Designing a minibinder against a DUF192 domain-containing protein

The target is a DUF192 domain-containing protein from Candidatus Altarchaeales.

Target sequence: MMKIVNKTRRFTIAEDAEFAKTFFQRFRGLMLSKPRNLVIVATKETIKHTTIHTCFMRFPLNVLWLNSDLEVVCGAKKTGNWRIFKPDKPAKYVVEIGVGNIKNTKVGDRIEFVE

Starting binder, 82 residues: GADPIGDFKSPEEAIAVLKFVKQRLEEVREEKEKGENVEEQAYGVLRLLDVLEKFLKEDGLKNEEVKELIEEIRSIAREMLQ

Every structure and binding outcome here comes from computation, and none has been measured.

Trial 1. We begin with L48I, in the binder's second helix, where the leucine rests against the target's H53, C55 and I84. L48I on the target: probable impairment, and a large one. No reliable bound arrangement emerges. Isoleucine is just as hydrophobic but branches closer to the backbone, so shape may matter here. The starting design stays as our reference, the best so far.

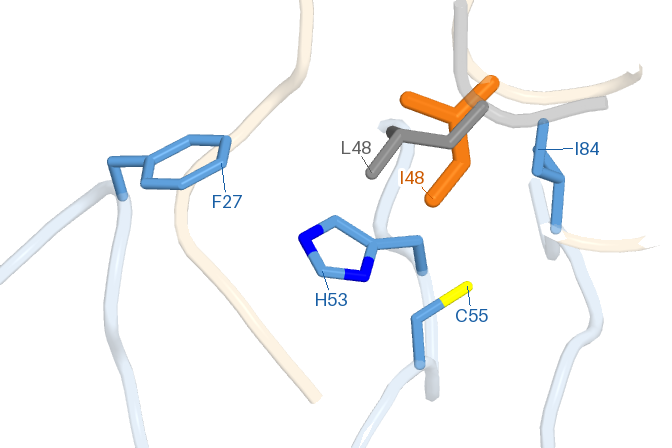
L48I near target F27, H53, C55 and I84, with the old side chain gray, the new one orange and target residues blue. Only one of the repeated predictions is pictured each time, with dashes for its possible hydrogen bonds; a bond that most other predictions lack is treated as absent in the text.

Trial 2. Next come D3E and E58I. D3, in the binder's N-terminal loop, lies against target R26, while E58, in the second helix, forms a salt bridge with target K48. Introduce both and what you get is a steep decline in predicted binding. The model cannot place the binder with confidence. Isoleucine cannot keep the salt bridge, which may contribute, but we cannot separate the two mutations.

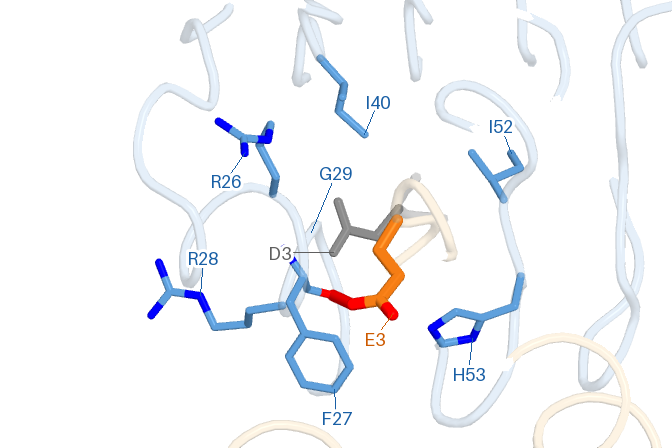
D3E beside target R26, F27, I40 and H53.

Trial 3. A2G removes a methyl group from a loop residue whose backbone hydrogen-bonds to that of target H53. In the A2G variant, the binder's modelled hold on the target is essentially unchanged. Glycine keeps that bond and adds one to target E96, while binder V21 loses touch with target F27. The side chain seems to matter little in this setting, and the reference stands.

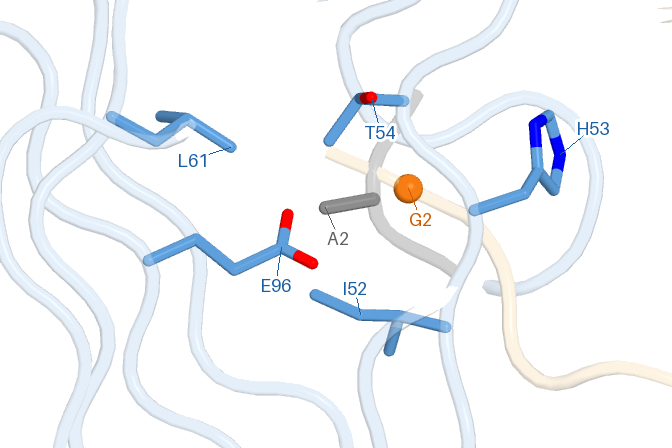
A2G with target I52, H53 and E96.

Trial 4. Now we pair G1M with V45I. The binder's G1 makes a backbone hydrogen bond with target L30, and V45, in the second helix, touches target F56. Relative to the reference, the pair weakens the predicted association. M1 bonds instead to the backbone of target V41 and A42, and binder A2 loses its bond to H53. I45 adds contacts with target C55 and W82. The rearranged N-terminus may cost more than that packing returns, though neither mutation is tested alone here.

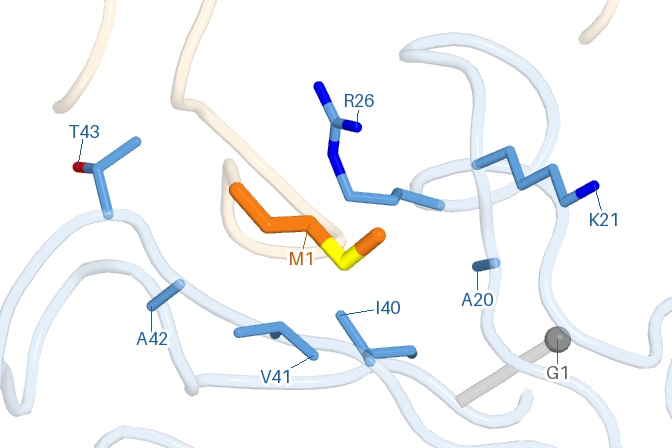
G1M near target V41 and A42, with the old binder laid onto the new pose.

Trial 5. This trial combines D3E with A16P. D3 sits against target R26, and A16, in the first helix, only grazes target F24. When both enter the reference, computed binding is greatly weakened. E3 spreads over the target's R26 to G29 and bonds to H53, but it also approaches the like-charged E96. P16 makes no lasting contact, and proline tends to break helices. Either repulsion or a distorted helix could be responsible.

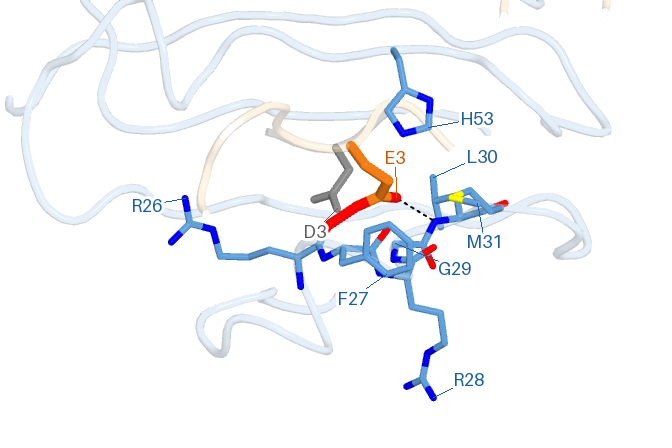
D3E among target R26, F27, G29 and H53.

Trial 6. V17Q changes a first-helix valine that nestles against the target's F23 and F27. V17Q on the target: probable impairment. The glutamine keeps only F27, and binder V21 loses its own contact with that ring. A polar amide is presumably a poorer partner than valine for this aromatic patch.

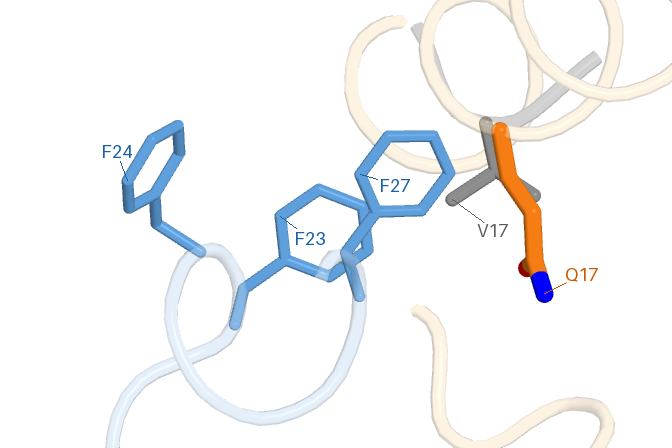
V17Q facing target F23, F24 and F27.

Trial 7. A2Y and F8Y put two tyrosines in the binder's loop, where A2 bonds to the backbone of target H53 and F8 leans on target F23. Introduce them and what you get is a sharp decline in modelled binding. Y8 still meets F23, but the pose shifts and Y2 lands on target F19, Y93 and F113. Binder E58 and D59 both lose their salt bridges to target K48. Perhaps the ring is too large for position 2, although F8Y could share the blame.

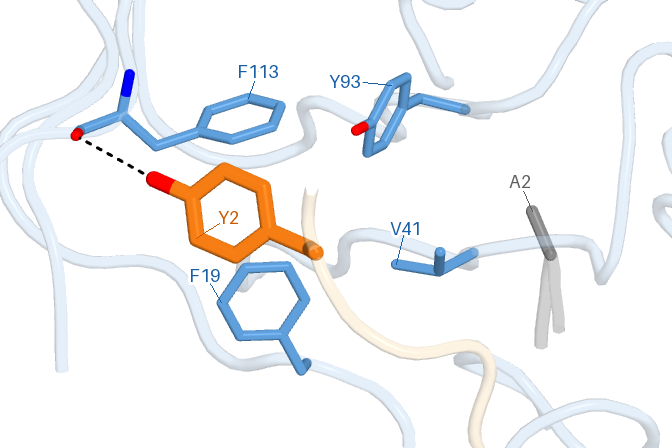
A2Y near target F19, Y93 and F113, with the old binder laid onto the new pose.

Trial 8. Here we take D3F with F20Y. D3 touches target R26, and F20, in the first helix, lies on target F24 and M31. In this variant, the binder's predicted hold on the target is stronger. F3 settles against target H53, and Y20 meets F27 and M31, though binder R24 lets go of target L32. An aromatic ring plausibly suits this largely hydrophobic surface better than aspartate, but the credit belongs to the pair. We carry both forward as the new reference.

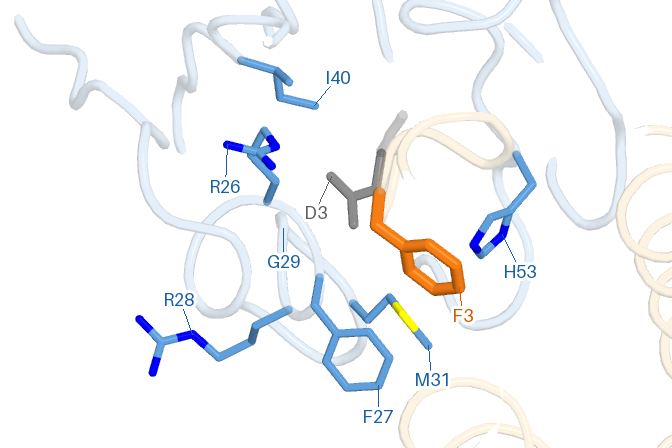
D3F with target R26, F27, M31 and H53.

Trial 9. We return to G1M, this time alone. In the current reference, G1 only brushes the target around G29, L30 and E96. Relative to that reference, G1M strengthens the computed association. The methionine reaches target R36, L38, F59, L61 and E96, and its backbone bonds to G29. Binder A2 gains contacts with target I52 and E96, and F3 trades its packing on H53 for F23. A long, flexible, nonpolar side chain seems to fill space that glycine leaves empty. Trial 4 placed it differently, so context evidently matters. G1M joins the reference.

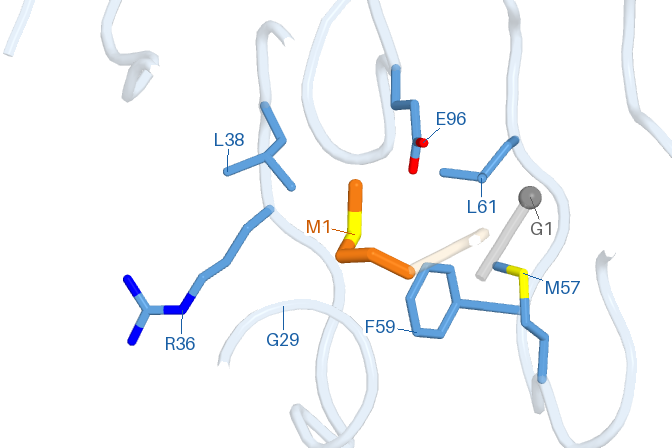
G1M among target G29, R36, L38, F59 and L61, with the old binder laid onto the new pose.

Trial 10. Now A2G comes with E13Q. The binder's A2 touches target I52 and bonds through its backbone to E96, while E13, in the first helix, rests on target F23. When the two enter the reference, predicted binding is severely weakened. Q13 keeps F23, but G2 makes only glancing contacts, and M1 loses target G29, R36 and L38. Glycine was tolerated in trial 3, so the alanine may matter once there is a methionine to position. An effect of E13Q remains possible, and we keep neither.

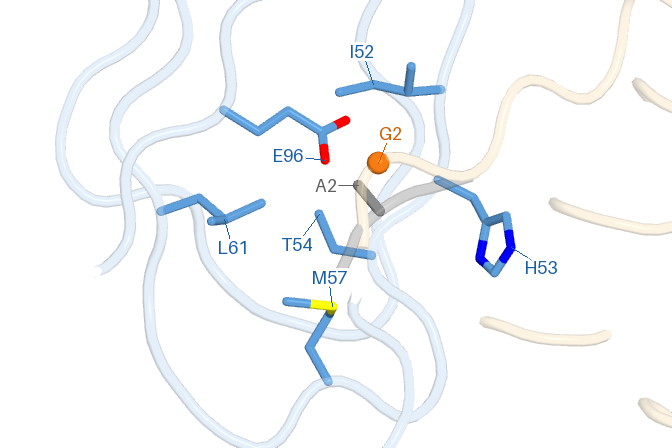
A2G near target I52, H53 and E96.

Trial 11. P4G replaces the loop proline that sits against the target's R26 and I40. P4G on the target: probable impairment, by a wide margin. The glycine scarcely reaches the target, the pose shifts, and M1 again leaves target G29, R36 and L38. Proline likely supplies both packing and a stiff backbone that keeps its neighbours in place.

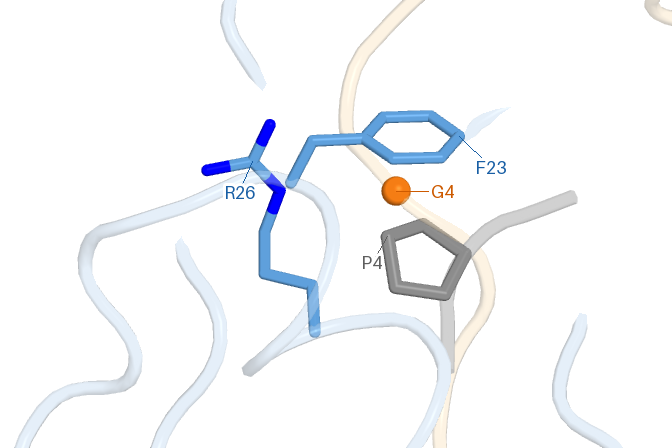
P4G near target F23 and R26, with the old binder laid onto the new pose.

Trial 12. Consider F3K. The binder's phenylalanine lies among target F23, R26, F27 and L30, and its backbone bonds to H53. Introduce F3K and what you get is a large decline in expected binding. Lysine retains only R26, and M1 loses target G29, R36 and F59. This single mutation supports a role for the ring, since a positive side chain beside an arginine is probably a poor substitute for hydrophobic packing.

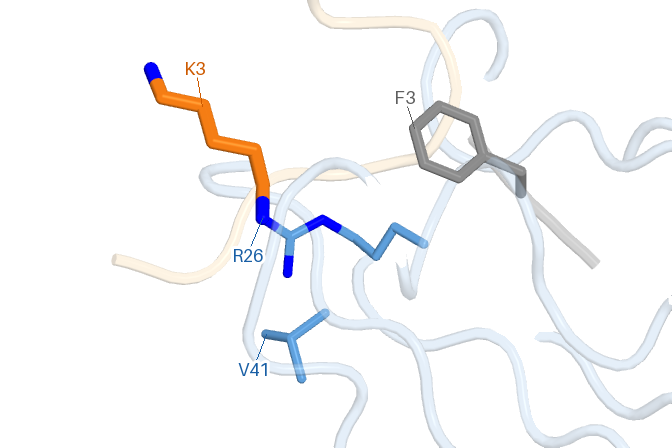
F3K with target R26 and V41, with the old binder laid onto the new pose.

Trial 13. A16I enlarges a first-helix alanine that now touches target F23. In the A16I variant, the binder's computed hold on the target is about the same. Isoleucine reaches F27 as well, and binder R47 bonds to the backbone of target W82. There appears to be room here, but the added contacts bring no clear benefit, so the reference keeps alanine.

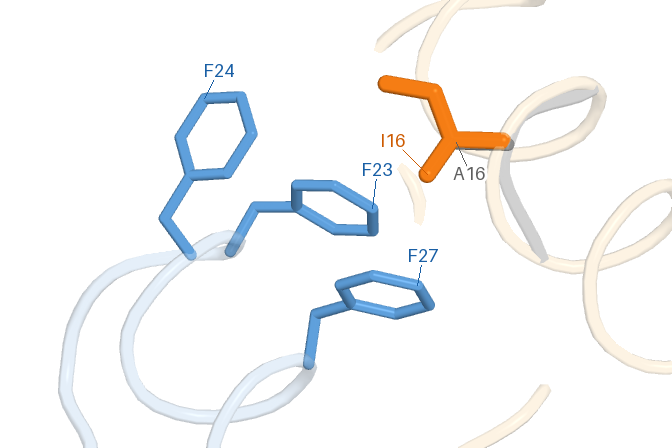
A16I beside target F23, F24 and F27.

Trial 14. Next are E13S and R47F. E13 lies against target F23, and R47, in the second helix, is at the fringe of target W82 and I84. Relative to the reference, the pair greatly weakens the modelled association. S13 still touches F23, and F47 rests on I84. Elsewhere, binder I5 loses its packing on target T51, and D7 loses its hydrogen bonds to target T43. The loop's loosened grip may explain the result, but the contacts do not reveal which mutation causes it.

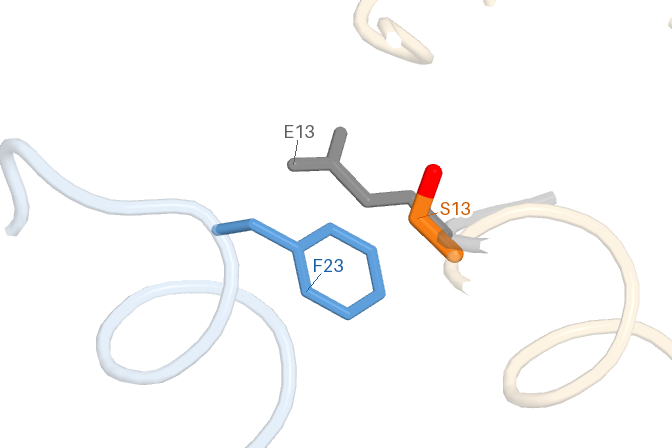
E13S next to target F23.

Trial 15. We combine F3K with L48E. F3 occupies the patch formed by target F23, R26, F27 and L30, and L48 contacts target H53 and C55. When both enter the reference, predicted binding is drastically weakened. No dependable model of the complex results. Putting charges at two hydrophobic contacts is likely costly, but F3K already does great harm alone, so the share of L48E is unknown.

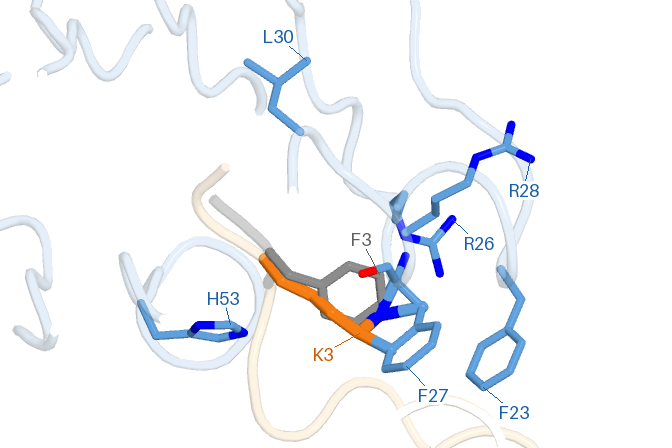
F3K with target F23, R26, F27, L30 and H53.

Trial 16. Y20W enlarges the first-helix ring that covers the target's F27, L30 and M31. Y20W on the target: probable wash. Tryptophan keeps F27 and L30 and exchanges M31 for F56, which binder V28 now also touches. Meanwhile, M1 loses its backbone bond to target G29, and binder R24 loses its bond to F56. The gains and losses may simply cancel, and tyrosine stays.

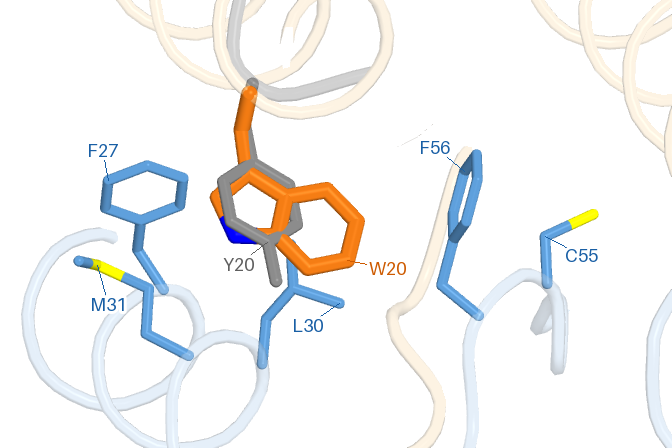
Y20W among target F27, L30, M31 and F56.

The best design overall is the one from trial 9. It carries G1M, D3F and F20Y, its interface is modelled with confidence, and it is predicted to bind far better than the start.

Final binder: MAFPIGDFKSPEEAIAVLKYVKQRLEEVREEKEKGENVEEQAYGVLRLLDVLEKFLKEDGLKNEEVKELIEEIRSIAREMLQ

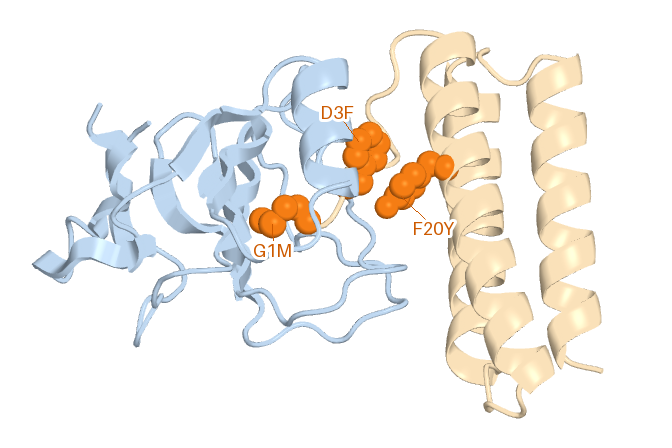
The final complex, with the target pale blue, the binder pale orange and side chains that differ from the start as orange spheres.

So what does this target want? The predictions favor a well-anchored N-terminal loop on the binder. That means methionine at position 1, reaching target L38, F59 and L61, a small residue at 2, preferably alanine, phenylalanine at 3 against target F23, F27 and L30, and proline at 4. Binder I5 and D7 continue that grip, with backbone bonding to target T51 and a salt bridge to target R26, though neither is varied here.

Along the binder's helices, the predictions favor nonpolar valine at 17 and an aromatic ring at 20, both facing target F27, and leucine at 48 against target H53 and C55. Position 16 accepts alanine or isoleucine, and position 20 tyrosine or tryptophan. Keeping E13 and the acidic pair E58 and D59, opposite target K48, looks prudent, on less direct evidence.

The clearest things to avoid are lysine at binder position 3, glycine at 4, glutamine at 17 and isoleucine at 48. Tyrosine at 2 and proline at 16 are suspect, but appear only in paired mutations. In these models, an extra contact is worth little if the loop loses its place.